Editing a nanobody against an Immunity protein 40 domain

Target sequence: MSKEEVFRVRQVYGPSGTINMRTNGSKKSDAILSVGRWLGDVGINSWALTREQALIALDKLEAEANGILGGDVLAEKSGVLRHNYDNWHCDPEQDESNSAFVFRSIMNTRTYIANYPDTECFFVIVTAL

Starting nanobody sequence: QVQLVESGGGLVQAGGSLRLSCAASGFTVSDYNMYWYRQAPGKEREWVAAIINRTGETRYADSVKGRFTISRDNAKNTVYLQMNSLKPEDTAVYYCNVAILTDGPKLREYWGQGTQVTVSA

This is the structural model for those sequences.
Amino acid sequence: MSKEEVFRVRQVYGPSGTINMRTNGSKKSDAILSVGRWLGDVGINSWALTREQALIALDKLEAEANGILGGDVLAEKSGVLRHNYDNWHCDPEQDESNSAFVFRSIMNTRTYIANYPDTECFFVIVTAL
Amino acid sequence: QVQLVESGGGLVQAGGSLRLSCAASGFTVSDYNMYWYRQAPGKEREWVAAIINRTGETRYADSVKGRFTISRDNAKNTVYLQMNSLKPEDTAVYYCNVAILTDGPKLREYWGQGTQVTVSA
């Protein structure tokens, strides 16, 4: 089940209208995010993280000076993860330094995840690097 | 309606001090992380300081660590930036910032209009 309704792709739309989720991760980012549930079986090169896993991962991504472009929320029902259509974005701004973007995007992501209202959800994080 | 209003900027000689205020309305400052950013003429905006929501933990950019202190007064719903040992390179417009999770849920960012700080040699 690698359908678009499982994930929202923030980066690229293909000519056929097919939407694919792309990881921007380095080996360091993959090592940080791989504590989550791997989504490769549904065709997504990324991990689904619990709230607690995501908050810890953000601390580590911040230490790597890796910004966050956004992410998606998955709801779990009967053992199956499905996109619940909630998401967030944080794009670099034209007159913003890279270090300001890294800090702002990490903190905005922390705010989203820490305050997300449902407790039975998973997060997919899209890093800048 | 969310609003952030900065005040307290001005002209000061190097080595001097200023205290900036960010008066917030439409939300409770202790519920969200609050930030100061600055932008000098012709330069990119940079992060300066943060105060973490309910814990009150503070964080600073290396360029201001030891000289600037962020604090808040929850009763006045106001965040402060105490700036000591000011240098000409601190000259900038200083902005208060918050990101709030609203209904939807949707993450929304708010910025004040900024307050000018000018440090003369």

The target was an Immunity protein 40 domain-containing protein from a Deltaproteobacteria bacterium. The site centered on a helical stretch bearing Phe103, Arg104, Met107, Asn108, Thr111, Tyr112 and Asn115, with nearby loops supplying Asp86, Tyr116 and an acidic run of Glu93, Asp95 and Glu96. The nanobody met it with framework residues and all three binding loops, CDR1 to CDR3.

All structures and binding outcomes here came from computer prediction, and none was measured. Numbering is sequential along each chain and follows no antibody scheme. Every edit was on the binder, and each candidate was compared with the parent sequence, the best design up to that point.

The first candidate carried R59K, L101V and E109R, and predicted binding was sharply reduced. No reliable pose emerged, leaving only the old contacts to reason from. The binder's Arg59, in CDR2, had formed a salt bridge with target Glu62, and its Leu101, in CDR3, had rested against target Tyr112 and Asn115. Its Glu109, also in CDR3, had paired with target Arg104 and hydrogen-bonded to target Asn108, so reversing that charge plausibly turned attraction into repulsion.

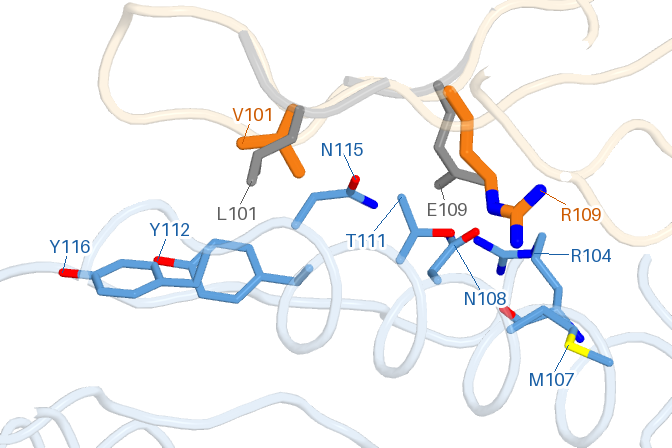
E109R and L101V overlaid on the parent's pose near target Arg104, Asn108 and Tyr112, with old side chains gray, new ones orange and target residues blue. In every panel, a dashed line is a polar contact in that particular model; the description keeps to bonds found in a majority of the models.

Y35I, L101S and E109H came next and were predicted to destabilize the complex greatly. The binder's Tyr35, in CDR1, had lain against target Phe103 and Met107. Isoleucine kept that position hydrophobic, whereas serine removed most of Leu101's nonpolar surface and histidine gave up Glu109's negative charge. With no dependable pose, their effects could not be separated.

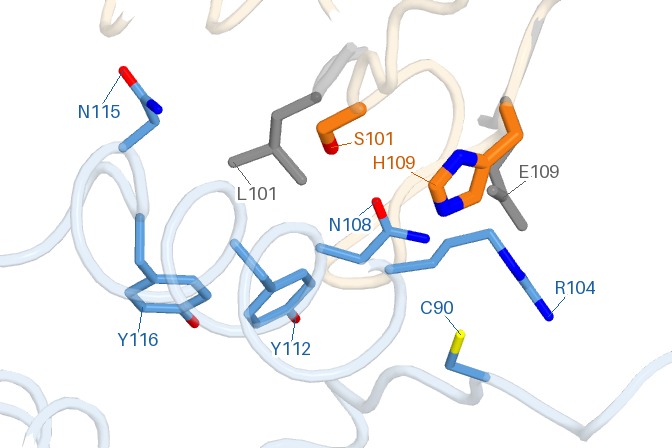
E109H and L101S overlaid on the parent's pose near target Arg104, Asn108, Tyr112 and Asn115.

The calculation strongly disfavored the candidate with Y32N, N33M and I52M. In CDR1, Tyr32 had leaned on target Thr111 and Asn33 had grazed target Met107 and Thr111, while Ile52 in CDR2 had no lasting contact. The binder's placement became uncertain, and these modest contacts did not explain so large a loss.

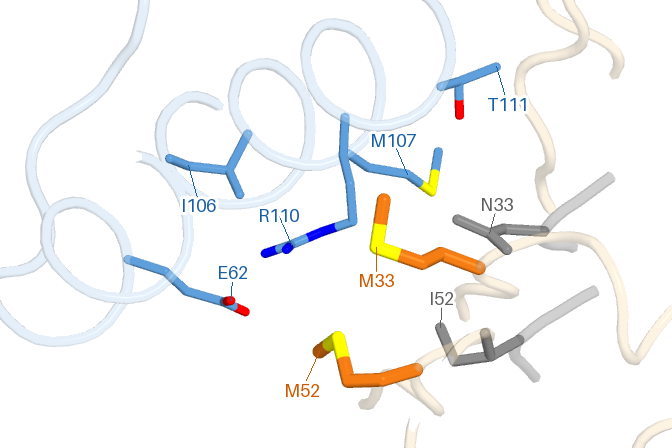
N33M and I52M beside target Met107, Arg110 and Thr111.

With N33Y, Y35E and A99T, the nanobody was predicted to bind far more weakly. The model could not place it with confidence. Glutamate at binder position 35 would have brought a charge against target Phe103 and Met107, a likely penalty because nonpolar groups cannot replace the water around a carboxylate. The other edits enlarged binder Asn33 and Ala99, both only lightly in contact.

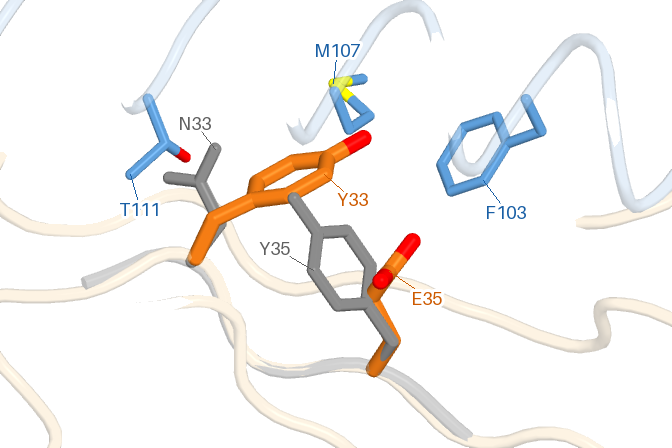
N33Y and Y35E overlaid on the parent's pose beside target Phe103, Met107 and Thr111.

Another candidate combined Y35L, R59H and L101S, and predicted binding fell steeply. Leucine remained chemically suited to target Phe103 and Met107. Histidine, however, is shorter than arginine and usually neutral, so it probably could not keep the salt bridge to target Glu62, and serine offered little to target Tyr112. No trustworthy pose was available to check this.

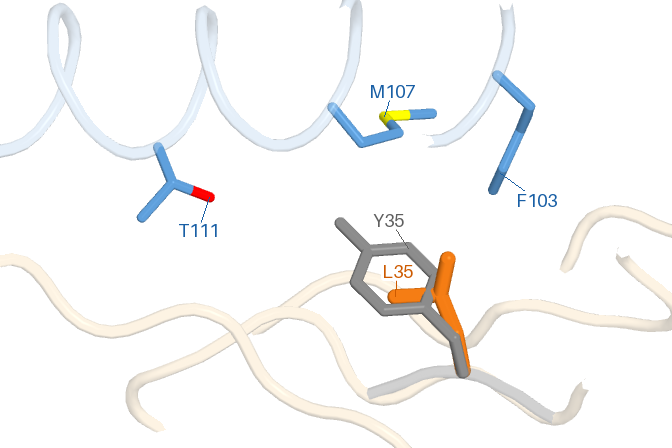
Y35L overlaid on the parent's pose beside target Phe103, Met107 and Thr111.

The edits A99D, G104I and E109I were heavily disfavored by the calculation. All lay in CDR3, and they left the pose unresolved. Isoleucine at 109 could neither pair with target Arg104 nor offer a side-chain hydrogen bond to target Asn108. Aspartate put a charge where binder Ala99 had skimmed target Asn108 and Thr111, and replacing binder Gly104, near target Asp86, may have restricted the loop.

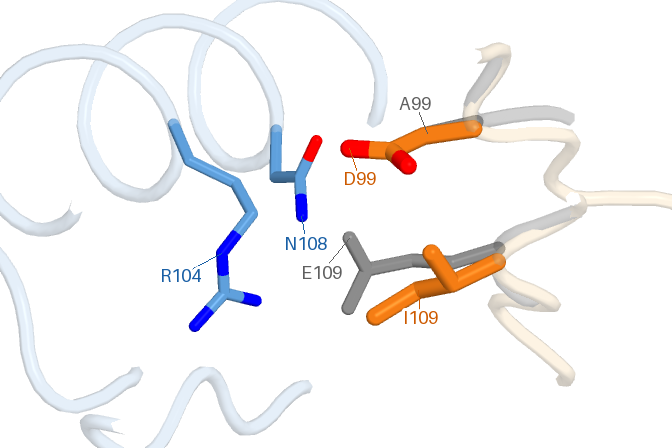
E109I and A99D overlaid on the parent's pose near target Arg104 and Asn108.

Y32S, A99Y and E109Y together were predicted to destabilize the complex severely. Serine removed the ring that had met target Thr111. The two new tyrosines might have crowded the helix around target Asn108, and the one at 109 lacked a charge to complement target Arg104. This remained inference, since no convincing pose was found.

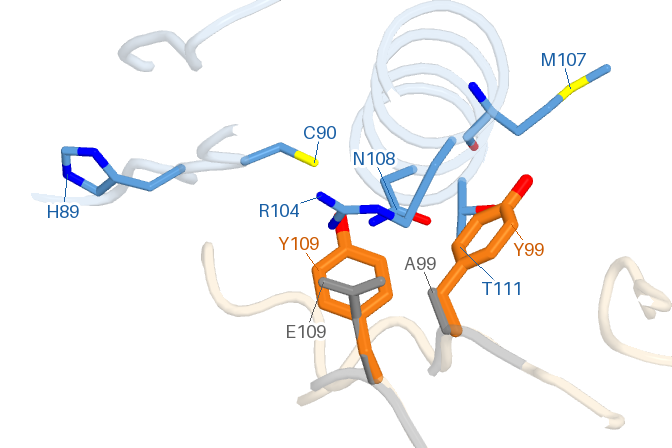
E109Y and A99Y overlaid on the parent's pose near target Arg104, Asn108 and Thr111.

For L101F, L107V and E109N, predicted binding was greatly reduced. The binder's Leu107, in CDR3, had covered target Asn108 and Thr111, which the shorter valine might not reach as well. Phenylalanine added bulk beside target Tyr112, and asparagine at 109 could still form hydrogen bonds but no salt bridge. The pose was too uncertain to show which mattered.

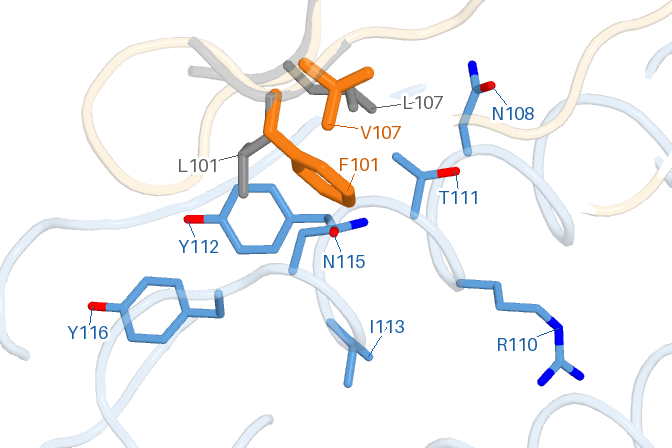
L101F and L107V overlaid on the parent's pose near target Asn108, Thr111, Tyr112 and Asn115.

A candidate bearing Y32F, L101I and G104R was predicted to bind more weakly. Phenylalanine at binder position 32 only brushed target Thr111, where tyrosine had packed. Isoleucine at 101 kept target Tyr112 but exchanged target Asn115 for Thr111, perhaps because it branches closer to the backbone than leucine. The new arginine, like glycine before it, hardly reached target Asp86.

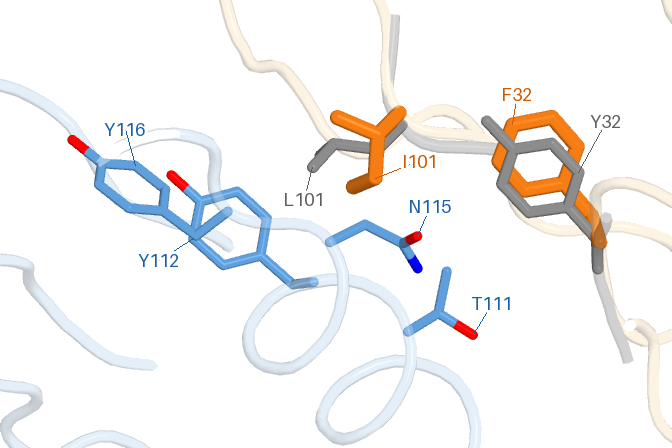
L101I and Y32F beside target Thr111, Tyr112 and Asn115.

A99L, G104N and P105K made a candidate that the calculation strongly disfavored. The binder's Pro105, in CDR3, had nestled against target Asp86, Tyr116 and Pro117. Proline restricts the backbone and glycine allows unusual turns, so replacing both may have reshaped the loop, while leucine needed more room than Ala99. No reliable placement was obtained.

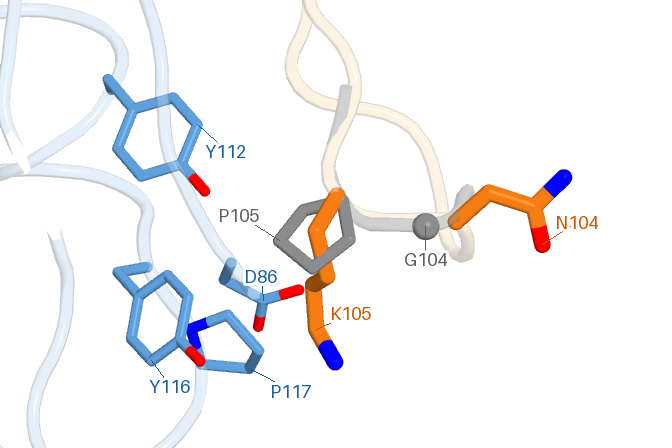
P105K and G104N near target Asp86, Tyr116 and Pro117.

The combination of Y35S, R59F and G104I was predicted to bind much more weakly. Serine left little side chain to cover target Phe103 and Met107, and phenylalanine could not form a salt bridge with target Glu62. Either loss was a plausible cause, as was a stiffer CDR3, but the pose was again unsettled.

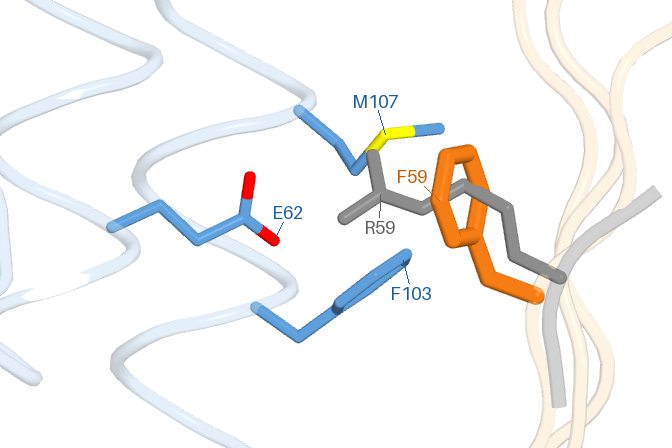
R59F beside target Glu62, Phe103 and Met107.

Y35I, N53S and T55S were tried together, and predicted binding was improved. Binder Ile35 packed against target Phe103 and Met107 as tyrosine had, while CDR2 positions 53 and 55 had no stable target contact before or after. Elsewhere, binder Asn33 gained a hydrogen bond to target Thr111, binder Trp47 reached target Ala100, and binder Arg59 met target Phe103. A smaller hydrophobic side chain may have let its neighbors settle closer, though the serines could have contributed indirectly. Y35I had also appeared in the second candidate, which suggested that the loss there owed more to the accompanying edits. This candidate became the parent sequence.

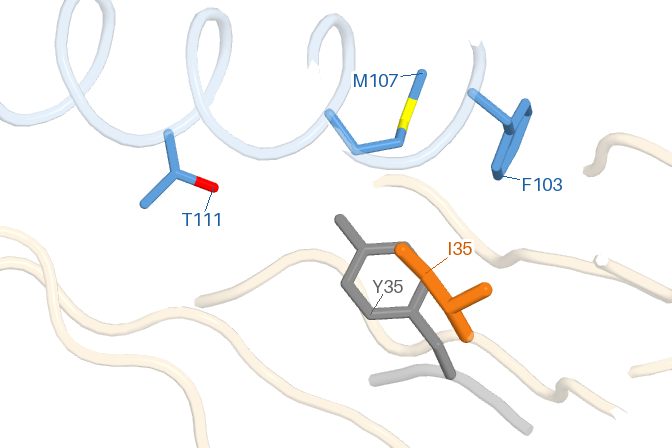
Y35I beside target Phe103, Met107 and Thr111.

The edits Y32K, N33I and G104R were predicted to stabilize the complex. Binder Ile33 gave up asparagine's hydrogen bond to target Thr111 and packed against target Met107 and Arg110, plausibly extending the nonpolar patch beside binder Ile35. Lysine at 32 lost tyrosine's contact with target Thr111, binder Trp47 left target Ala100, and the binder's new Arg104 only grazed target Asp86. The packing at 33 was the most visible explanation, although it was not tested alone. All three edits were carried into the new parent sequence.

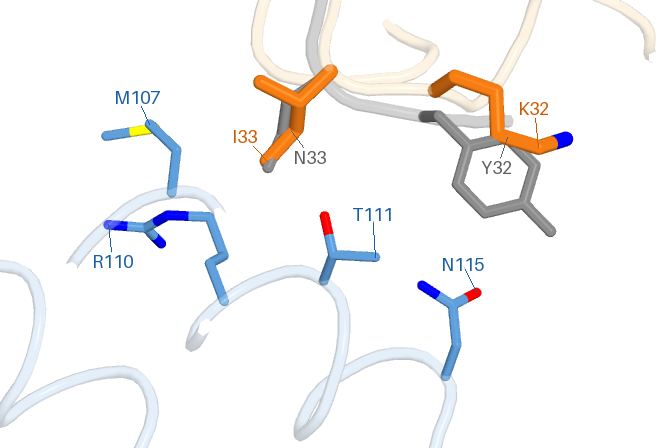
N33I and Y32K near target Met107, Arg110 and Thr111.

With A99G, L107Y and E109P, predicted binding was reduced by a wide margin. The binder adopted a different pose. Its Tyr107 left target Thr111, packed against target Trp88, Cys90, Asn108 and Tyr112, and made a backbone hydrogen bond with target His89. Binder Gly99 only skimmed target Asn108, and binder Pro109 touched target Glu93 and Arg104 without glutamate's salt bridge or hydrogen bond. The tyrosine's new contacts apparently did not compensate.

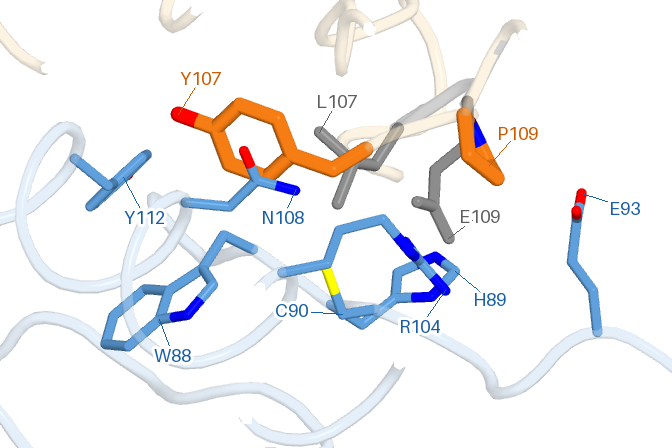
L107Y and E109P near target Trp88, His89, Arg104 and Asn108, with the parent binder overlaid on the new pose.

The calculation heavily disfavored I33V, L101F and P105Y. Binder Val33 kept target Met107 but no longer reached target Arg110. Binder Phe101 retained target Tyr112 and Asn115, and binder Tyr105 added target Pro117 to Asp86 and Tyr116. The binder's Arg104 even gained a salt bridge with target Asp118, although its Leu107 shifted from target Thr111 to Tyr112. These mixed changes did not account for the size of the loss.

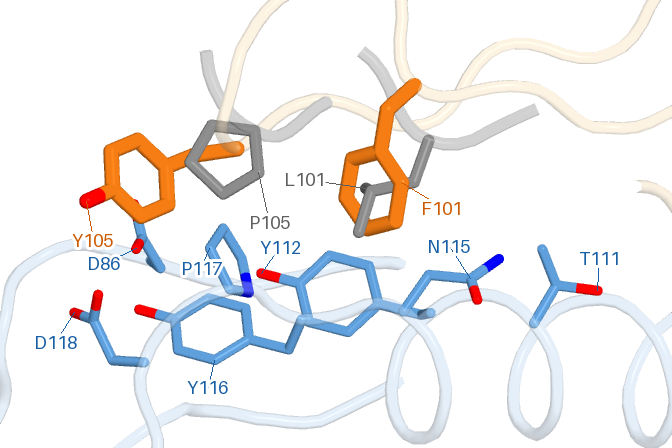
P105Y and L101F near target Asp86, Tyr112, Asn115, Tyr116 and Pro117.

A candidate with A50L, I52T and L101I was predicted to destabilize the complex substantially. In CDR2, leucine at 50 reached target Met107 as well as Phe103, but threonine at 52 lost the contact that isoleucine by now made with target Met107. Binder Ile33 also left target Arg110, and binder Arg59 left target Phe103, suggesting that the larger residue at 50 displaced its neighbors. Binder Ile101 kept leucine's partners, target Tyr112 and Asn115.

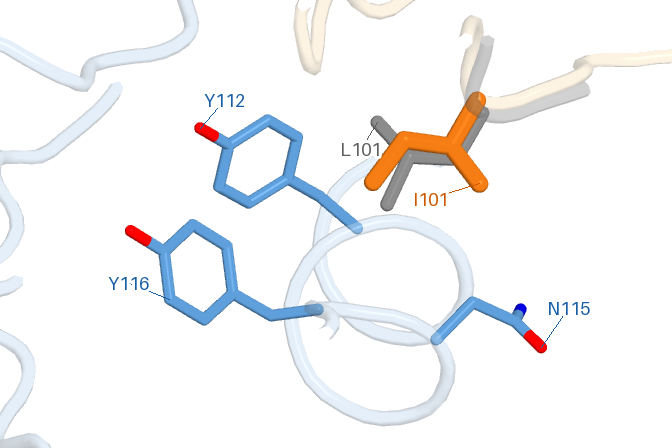
L101I beside target Tyr112, Asn115 and Tyr116.

Given R59W, P105I and E109R, the nanobody was predicted to bind far more weakly. No credible pose remained. Tryptophan removed the charge that had paired with target Glu62, and arginine at 109 would have faced the like charge of target Arg104. Isoleucine also lacked the proline ring that had sat against target Asp86 and Tyr116.

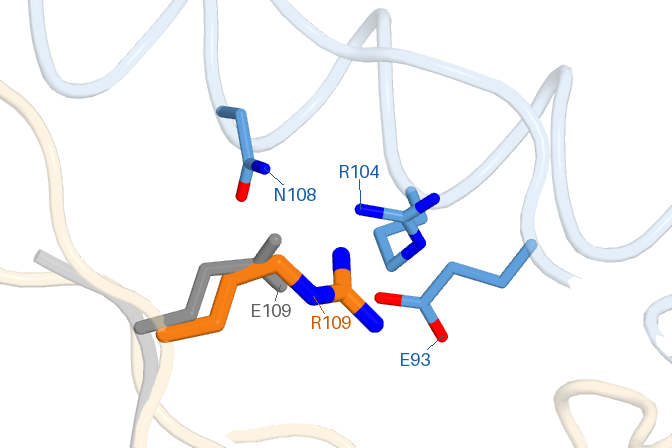
E109R overlaid on the parent's pose near target Glu93, Arg104 and Asn108.

I35F, A99T and P105H produced a large reduction in predicted binding. Binder Phe35 still met target Phe103 and Met107. Binder Thr99 gained a hydrogen bond to target Asn108, and binder His105 gained hydrogen bonds to target Asp86 and, through the backbone, Tyr112. However, binder Glu109 lost its packing against target Arg104 and Asn108, and binder Arg59 its packing against target Glu62. The new bonds may have come at the expense of the existing fit.

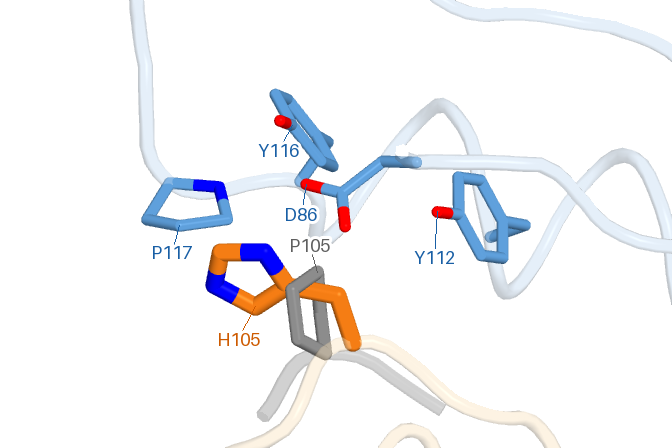
P105H beside target Asp86, Tyr112, Tyr116 and Pro117.

The best design overall carried Y32K, N33I, Y35I, N53S, T55S and G104R. It was predicted to bind much more tightly than the starting nanobody, with a confidently modelled interface.

Final nanobody sequence: QVQLVESGGGLVQAGGSLRLSCAASGFTVSDKIMIWYRQAPGKEREWVAAIISRSGETRYADSVKGRFTISRDNAKNTVYLQMNSLKPEDTAVYYCNVAILTDRPKLREYWGQGTQVTVSA

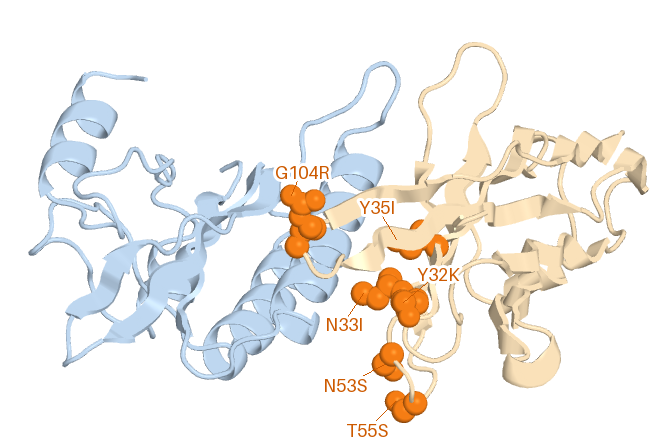
The final complex, with the target pale blue, the binder pale orange and side chains that differ from the start shown as orange spheres.

On this target, the predictions favored a closely fitted nonpolar surface over target Phe103 and Met107: isoleucines at binder positions 33, 35 and 52, a small Ala50, and framework Trp47. Around it they favored complementary charges, with binder Arg59 facing target Glu62 and binder Glu109 facing target Arg104 and Asn108. The unedited framework also carried part of the interface, as binder Arg45 paired with target Glu93 and Glu96, and binder Glu46 hydrogen-bonded to target Ser97 and Ser99.

In CDR3, the predictions favored keeping a small Ala99, Leu101 against target Tyr112 and Asn115, Pro105 against target Asp86 and Tyr116, and Leu107 against target Asn108 and Thr111. Binder positions 32 and 104 tolerated long, charged side chains. The calculation disfavored candidates that removed the charges at 59 or 109, made position 35 polar, or added bulk at 50, 99 or 105, even when new contacts appeared. Because edits always came in groups, these preferences were patterns across candidates, and none was established for a single residue.